A single histidine lay near the middle of the binding site, on a largely helical surface where nonpolar side chains mixed with small polar ones and a few charges. The target was a neuropeptide from the stink bug subfamily Pentatominae, and the binder was a 66-residue minibinder with two helices. All structures and binding outcomes here were computed by a prediction model, and none was measured experimentally.

Target sequence: MFQGLSRKNMTFIERLELEFAQNYLKIHELIEKWQDTLERSRPSNLRFLDNLTTTLEYASTLLYGDLTDFKKMLDSYVAPPDGEQDVQLDALVSIWESIQPHVRVVEAAFQNIYKLL

Starting binder: MSLEEALEILEEIEPLYEEYIRYYEEESKRYPSSSRPYRVIERTIRFLTEFYNSLKQAREELEKEQ

Here is the predicted structure of the unmutated complex.
């Protein structure tokens, strides 16, 4: 018989790891869906989409780089001794907060370009 | 999709990116220019600027075909 378990005890680092995985997967799925759509339905007479597509693909590559760099920093995290300021965590949070808008604007750009298909 | 429909969509989208660029230019001021958060935001601004320019070019190309 299964009984409910609390998941409120996740450390802040574990939460960042979960958020990283969710965002990385989201970007991966957006790119795959776009590539599938281009393969199935790209009209050859819509040349104006080529420039938009190239820009989105480049932006996705840069975002993957940012996510990968964040993951390296997250993997190297070491909790400081009790009573010391957690400078490394502060840096991780700050970088992660700056990545979130980037993820959102790339996602929004894909959604906007889909309106043209 | 007709040329007119594509132009309407581009005209709705294009000004959003002007606002996004302005917003993130202000956001970048929160950070030292040598910091990682600053560099991430600068890449976001670069993307937004390139996408904005691509939207303008697409609109201009379609306007020539009307």
């Amino acid at each position: 018989m299964f009984q409910g378990l609390s998941r409120k005890n996740m450390t802040f680092i574990e939460r960042l790891e979960l958020e990283f995985a969710q965002n990385y997967l989201k970007i991966h799925e957006l790119i795959e869906k776009w590539q599938d759509t281009l393969e199935r339905s790209r009209p050859s007479n819509l040349r104006f989409l080529d420039n938009l597509t190239t820009t989105l693909e480049y932006a996705s590559t840069l975002l993957y780089g940012d996510l990968t760099d964040f993951k390296k920093m997250l993997d190297s995290y070491v909790a400081p001794p009790d009573g010391e300021q957690d400078v490394q965590l502060d840096a991780l949070v700050s970088i992660w907060e700056s990545i979130q808008p980037h993820v959102r604007v790339v996602e929004a750009a894909f959604q906007n370009i889909y309106k043209l298909l | 999709m007709s040329l007119e429909e594509a132009l309407e969509i581009l005209e709705e989208i294009e000004p959003l990116y002007e606002e996004y660029i302005r917003y993130y230019e202000e956001e970048s001021k929160r950070y030292p220019s040598s910091s990682r958060p600053y560099r991430v935001i600068e890449r976001t601004i670069r993307f937004l600027t390139e996408f904005y320019n691509s939207l303008k070019q697409a609109r201009e190309e379609l306007e020539k075909e009307q």

Each variant was made from the best design so far and compared with it. Replacements always refer to the binder.

## Variant 1

R36I, F47Q and A58G altered the second helix. R36 had touched target M73 and I95, A58 had met target F48, and F47 had nestled among target T55, L56, A59, V105, V106 and A109. The variant ranked far worse and had no reliable bound structure. A polar amide in that mostly nonpolar pocket was a plausible cause, though the replacements were not separated.

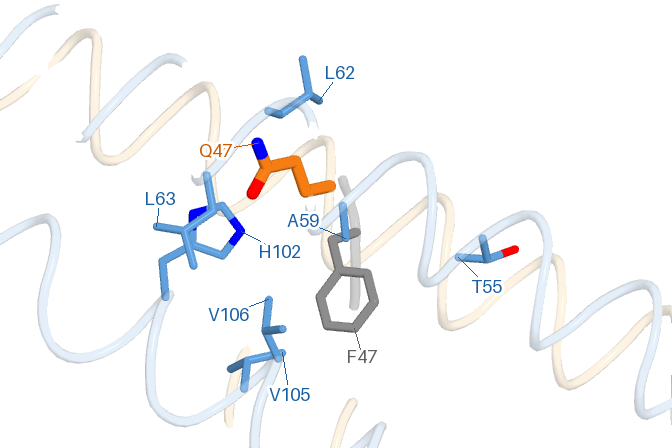
F47Q near target T55, A59, H102 and V106, with the old side chain gray, the new one orange and target residues blue. In every panel, a dashed line is a polar contact in that particular model; some don't hold up in repeat predictions, and the text doesn't count them.

## Variant 2

M1F changed the terminal residue lying against target L116, while F47M again replaced the ring in the pocket. The pair was predicted to impair binding severely. The model could not place the binder with confidence. Methionine is nonpolar but flexible, so the pocket may have needed the ring's shape too.

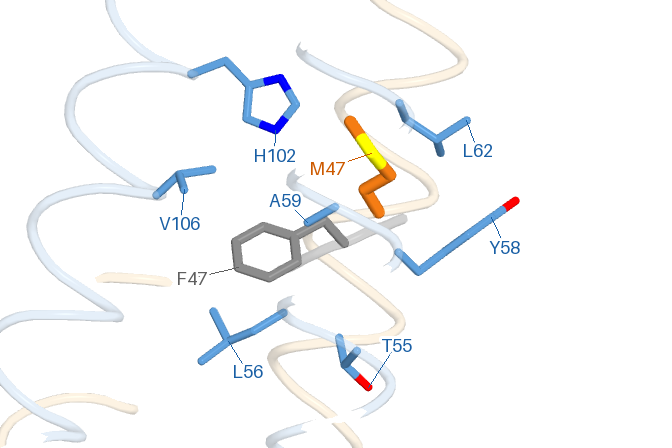
F47M among target T55, L56, A59 and V106.

## Variant 3

R36I, at the residue touching target M73 and I95, returned alongside T49I, which had no consistent target contact. The predicted effect was positive, and both were kept. I36 touched only target I95, and I49 remained off the interface. Isoleucine plausibly suited that nonpolar neighbor better than a charged arginine, although T49I may have contributed indirectly.

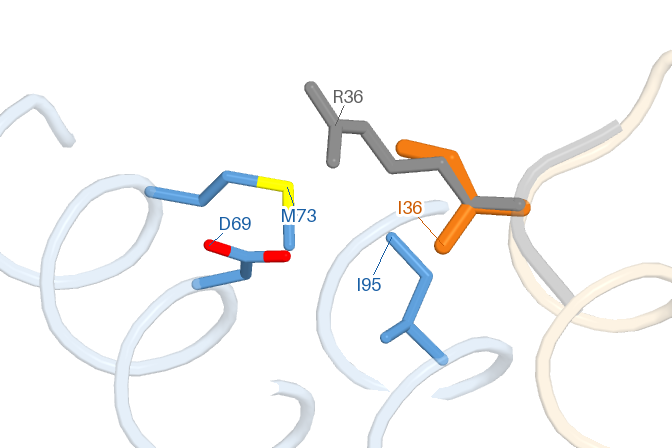
R36I beside target D69, M73 and I95.

## Variant 4

M1I, V40Q and A58Y replaced residues touching, respectively, target L116, the D66/S98/I99 cluster, and F48. This variant was expected to be a weaker binder. I1 and Y58 kept the same partners, while Q40 lost target S98. The larger side chains at 40 and 58 may have fitted poorly.

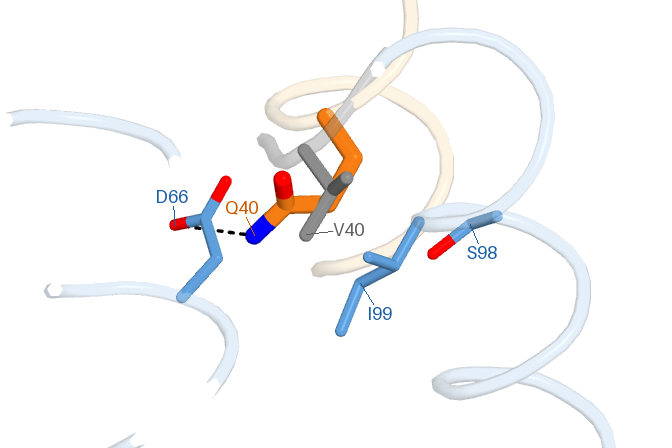
V40Q near target D66, S98 and I99.

## Variant 5

P37L replaced a proline against target S94 and I95, and L55F a leucine against target L52. The combination ranked worse. L37 touched target I95 and S98, and F55 added target N112. Binder F47 and F51 gained neighbors, but binder Y24, I36 and V40 lost nonpolar contacts, suggesting that the added bulk shifted the fit.

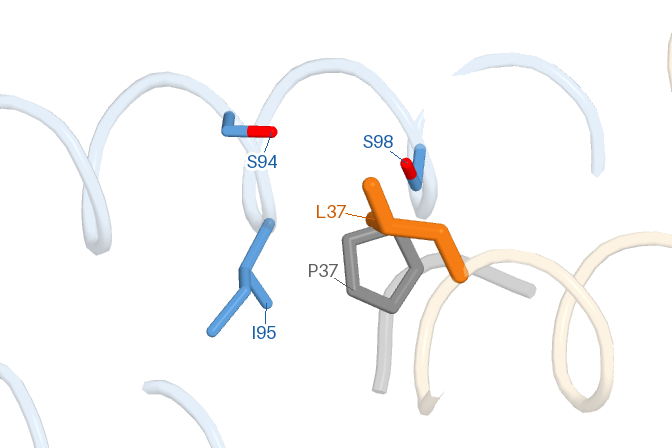
P37L beside target S94, I95 and S98.

## Variant 6

Y31F changed a loop residue that grazed target S94, and P37R replaced the proline against target S94 and I95. Together they were predicted to diminish binding. F31 made no lasting contact, while R37 formed a salt bridge with target E97 and a hydrogen bond to target S98. These exposed polar links perhaps failed to repay the packing lost by binder V40 and I41.

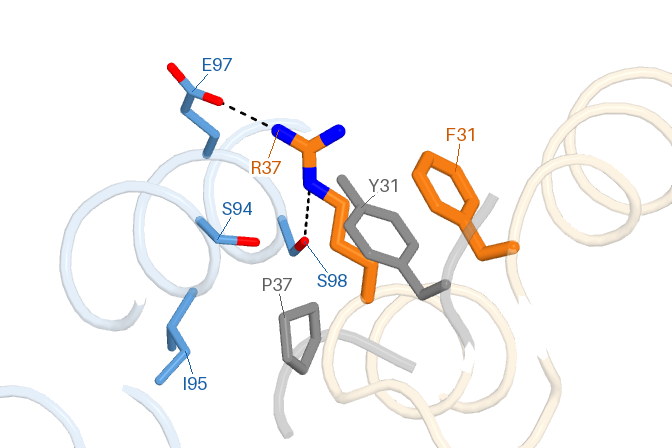
P37R and Y31F near target S94, I95, E97 and S98.

## Variant 7

I9T, L55M and A58G changed residues resting on, respectively, target K115/L116, L52 and F48. Predicted binding was essentially unchanged, and the variant was set aside. T9 and M55 kept their partners, G58 only brushed target F48, and small gains and losses appeared elsewhere. These positions seemed tolerant of such changes, unless opposing effects canceled.

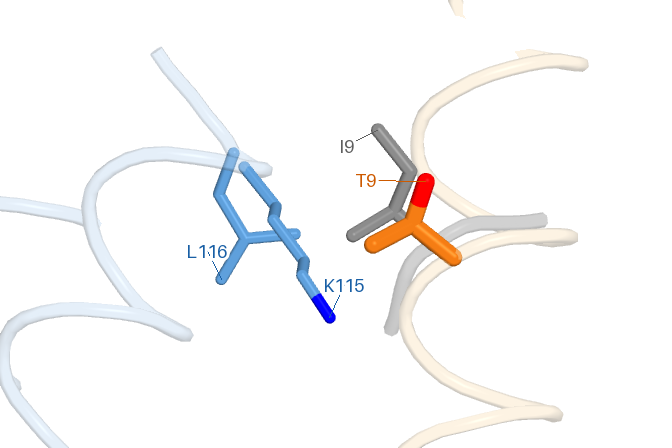
I9T beside target K115 and L116.

## Variant 8

I41V, Q57R and L62I came next. I41 had touched target S98, Q57 had hydrogen-bonded to target N51, and L62 had leaned on target F48. The variant ranked about the same and was not adopted. I62 held its contact, while V41 and R57 nearly lost theirs. A hydrogen bond between binder T44 and target H102 appeared and may have compensated.

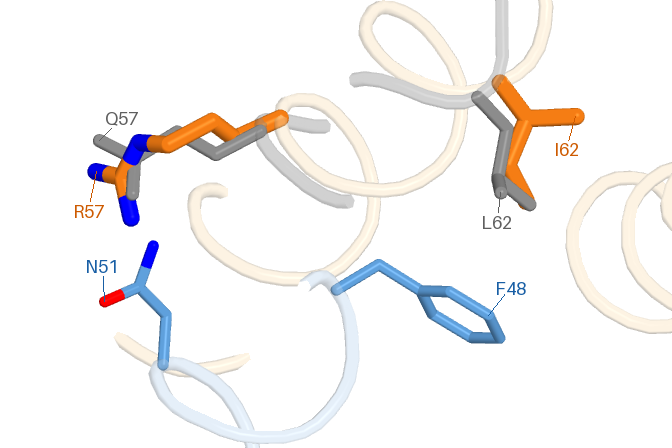
Q57R and L62I near target F48 and N51.

## Variant 9

I13L changed a contact with target N112, Y31M the loop residue skimming target S94, and F47H the ring in the pocket. The predicted effect was strongly negative. L13 kept its partner and M31 had no steady one, but H47 retained only target A59. Histidine's smaller, more polar ring was probably a poor substitute in this pocket.

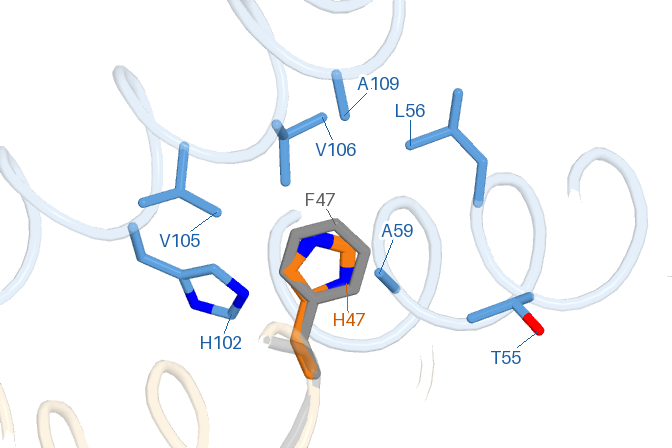
F47H among target T55, L56, A59, V105, V106 and A109.

## Variant 10

I9M replaced the residue against target K115 and L116, and I36Y the one against target I95. A weaker binder was expected. Both kept those partners, and Y36 added hydrogen bonds to target D66 and D69. The contacts did not explain the decline.

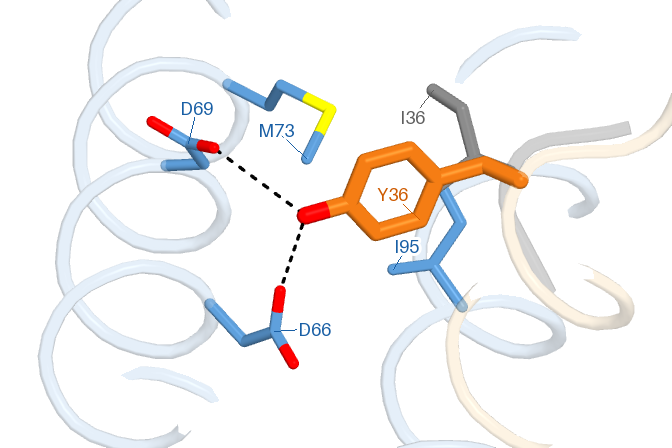
I36Y near target D66, D69, M73 and I95.

## Variant 11

Y17F removed a hydroxyl from the residue hydrogen-bonded to target N112, and V40N placed an amide where valine had touched target D66, S98 and I99. The pair was predicted to boost binding and was carried forward. F17 settled against target A108, A109 and N112, while N40 hydrogen-bonded to target S98. Binder T44 gained contact with target P101 and a hydrogen bond to the backbone of target H102. A nonpolar ring plausibly suited the alanines and a short amide the serine, but neither was tested alone.

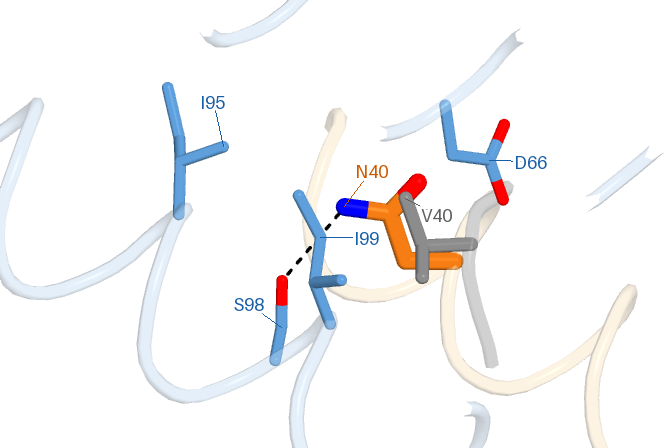
V40N among target D66, I95, S98 and I99.

## Variant 12

F51V shrank a ring surrounded by target L52, T55, L56, A109 and I113. S54R enlarged a serine that touched target L52 and hydrogen-bonded to target T55. The result ranked far worse, with no dependable binding arrangement. Valine could have left a cavity, arginine could have crowded the interface, or both.

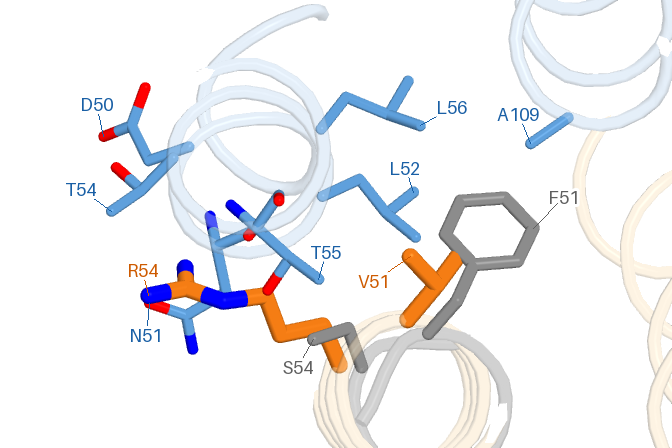
F51V and S54R laid onto the earlier design's pose, near target L52, T55, L56 and A109.

## Variant 13

L48F replaced a leucine against target V105, and E50R reversed a charge just within reach of target T55 and Y58. Predicted binding was sharply diminished. No trustworthy complex emerged, leaving the cause uncertain, though a rigid ring might not have fitted the leucine's space.

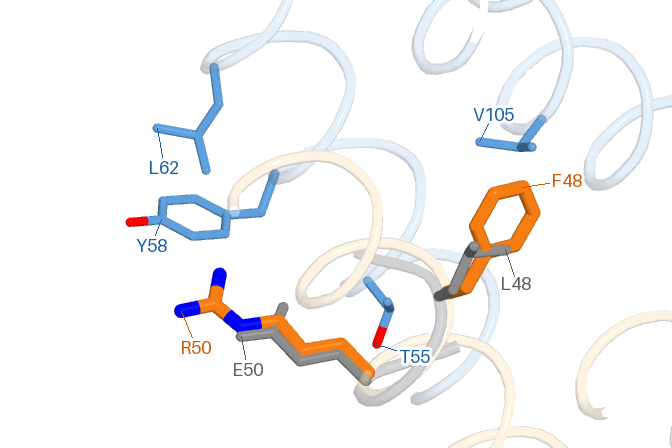
L48F and E50R laid onto the earlier design's pose, near target T55, Y58, L62 and V105.

## Variant 14

N40S shortened the residue hydrogen-bonded to target S98, and F51Y added a hydroxyl to the ring amid target L52, T55, L56, A109 and I113. This was predicted to impair binding. S40 hydrogen-bonded to the backbone of target S98 and Y51 to that of target A109. However, Y51 lost target T55 and I113, and binder T44 lost its bond to target H102. Accommodating the hydroxyl may have disturbed the packing.

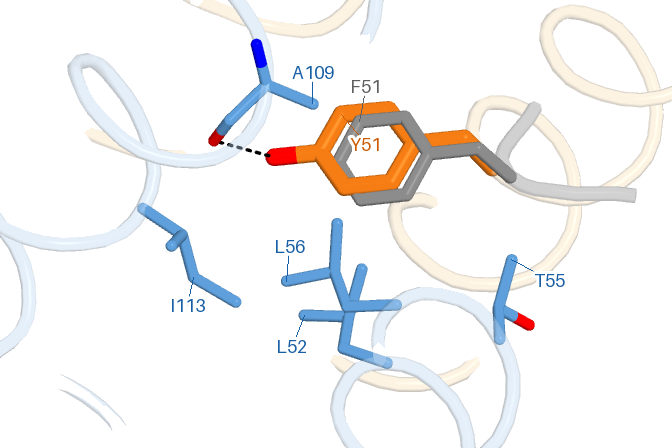
F51Y among target L52, T55, L56, A109 and I113.

## Variant 15

L10F enlarged a residue touching target L116, while F47T replaced the ring against target L56, A59, V105, V106 and A109. The variant was expected to be a much weaker binder. F10 additionally reached target F48. T47 touched target A59 and hydrogen-bonded to target H102, but lost the rest of the pocket. As in every variant lacking F47, poor filling of that pocket was the likeliest explanation.

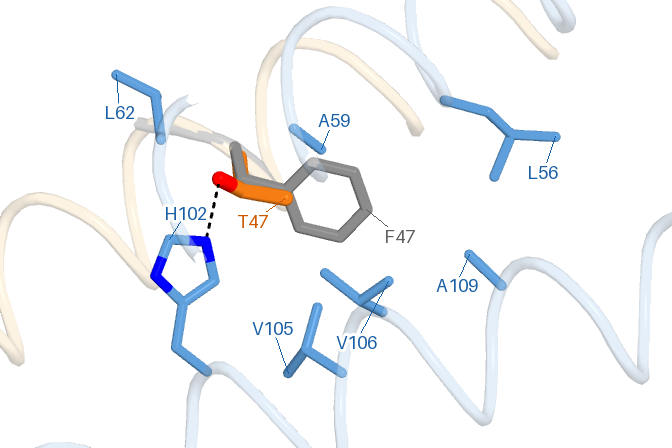
F47T near target L56, A59, H102, V105, V106 and A109.

## Variant 16

M1P and I9L changed residues against target L116, with I9 also touching target K115. R43K swapped the positive residue paired with target D66. The set was predicted to improve binding, and all three were retained. P1 reached target L117 as well as L116, L9 kept its partners, and K43 preserved the salt bridge. Binder A58 gained target L52, and binder E61 gained target F48. Closer packing at this end may have helped, though no single replacement could be credited.

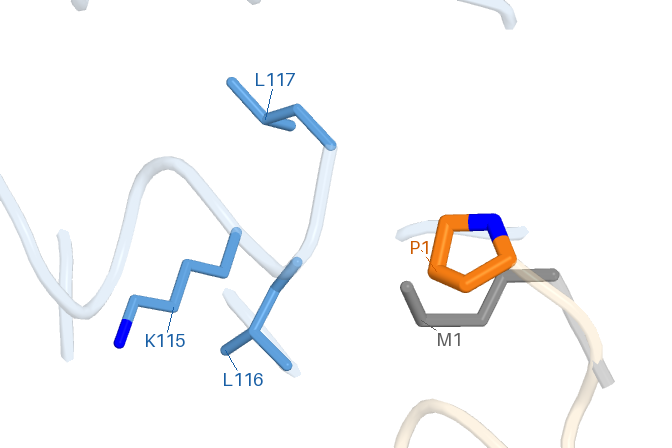
M1P beside target K115, L116 and L117.

## Variant 17

L10M and L62F replaced leucines against target L116 and F48, respectively, and N40M replaced the amide bonded to target S98. The predicted effect was severely negative, and the binder's placement became uncertain. Methionine at 40 was longer and could not keep the side-chain hydrogen bond, but either leucine replacement could also have contributed.

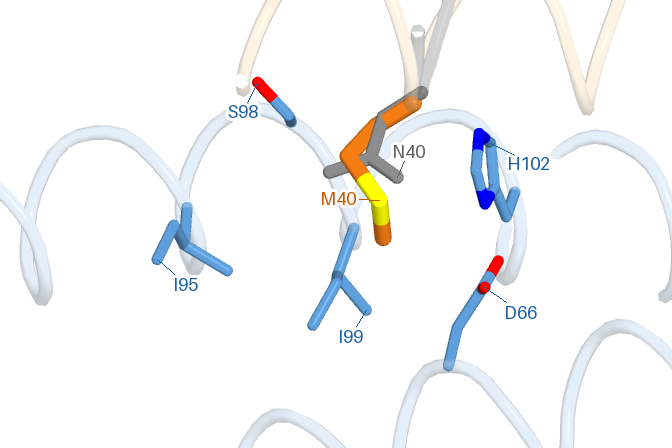
N40M near target D66, S98, I99 and H102.

## Variant 18

A6E added a charge where alanine had skimmed target L116, and L62Y put a ring in place of the leucine on target F48. The variant ranked worse. E6 touched target L116 and hydrogen-bonded to target N45, Y62 stayed on target F48, and binder E65 formed a salt bridge with target R47. Yet binder P1 lost target L117 and binder A58 lost target L52, hinting that the larger residues pried this end loose.

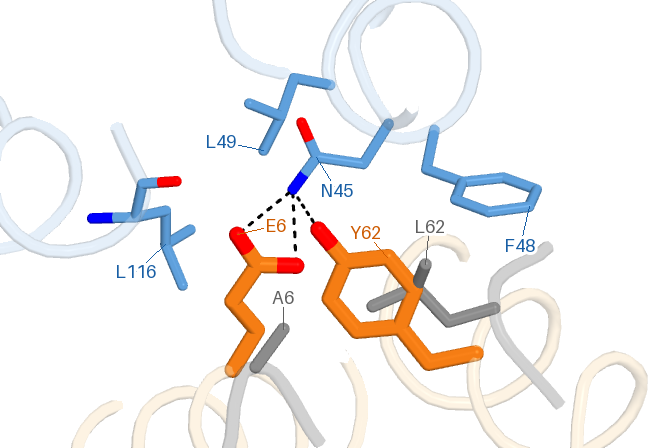
L62Y and A6E near target N45, F48, L49 and L116.

## Variant 19

L16F enlarged a residue at the fringe of target N112, and A58S added a hydroxyl to the alanine against target F48 and L52. Binding was predicted to be diminished. F16 had no steady target contact, while S58 kept both partners and hydrogen-bonded to the backbone of target F48. A hydroxyl may have been costly between nonpolar neighbors, but the contacts gave no clear answer.

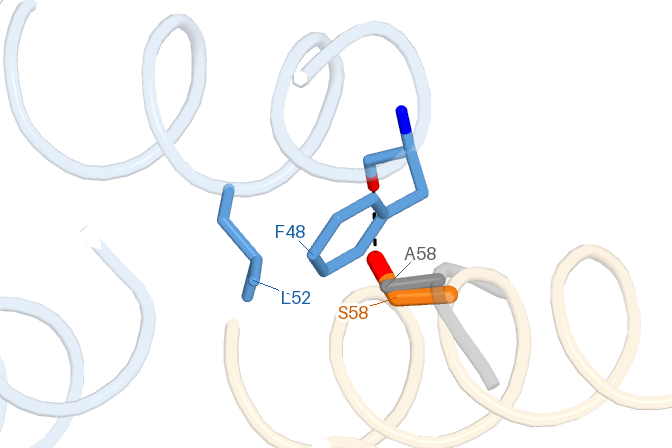
A58S beside target F48 and L52.

## The final design and the target's preferences

Variant 16 was the best overall, carrying M1P, I9L, Y17F, R36I, V40N, R43K and T49I. It ranked far better than the starting binder, and its interface was predicted with confidence.

Final binder: PSLEEALELLEEIEPLFEEYIRYYEEESKRYPSSSIPYRNIEKTIRFLIEFYNSLKQAREELEKEQ

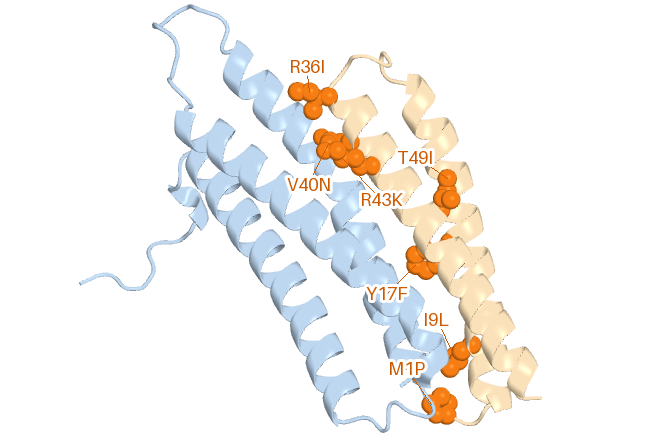
The whole final complex, with the target pale blue, the binder pale orange and side chains differing from the start as orange spheres.

The predictions favored a core of phenylalanines at binder 47 and 51, filling the surface formed by target L52, T55, L56, A59, V105, V106 and A109. Every variant replacing either ranked lower, although each carried other changes. Beside them, binder L48 covered target V105, and binder S54 hydrogen-bonded to target T55.

Around that core, the favored design placed nonpolar residues on nonpolar patches: binder F17 on target A108 and A109, binder I36 on target I95, and binder P1, L9 and L10 on target L116. A small residue at binder 58 and an aliphatic one at 62 suited target F48. Its polar links included binder N40 to target S98, binder T44 to the backbone of target H102, and a positive residue at binder 43 to target D66.

The predictions disfavored variants with smaller or more polar residues in the phenylalanine core, long side chains at binder 40, replacements of binder P37, or aromatic rings at binder 48, 55, 58 or 62. Extra hydrogen bonds and salt bridges often accompanied weaker predicted binding, so the advice from these predictions was to preserve the nonpolar fit before adding polar contacts.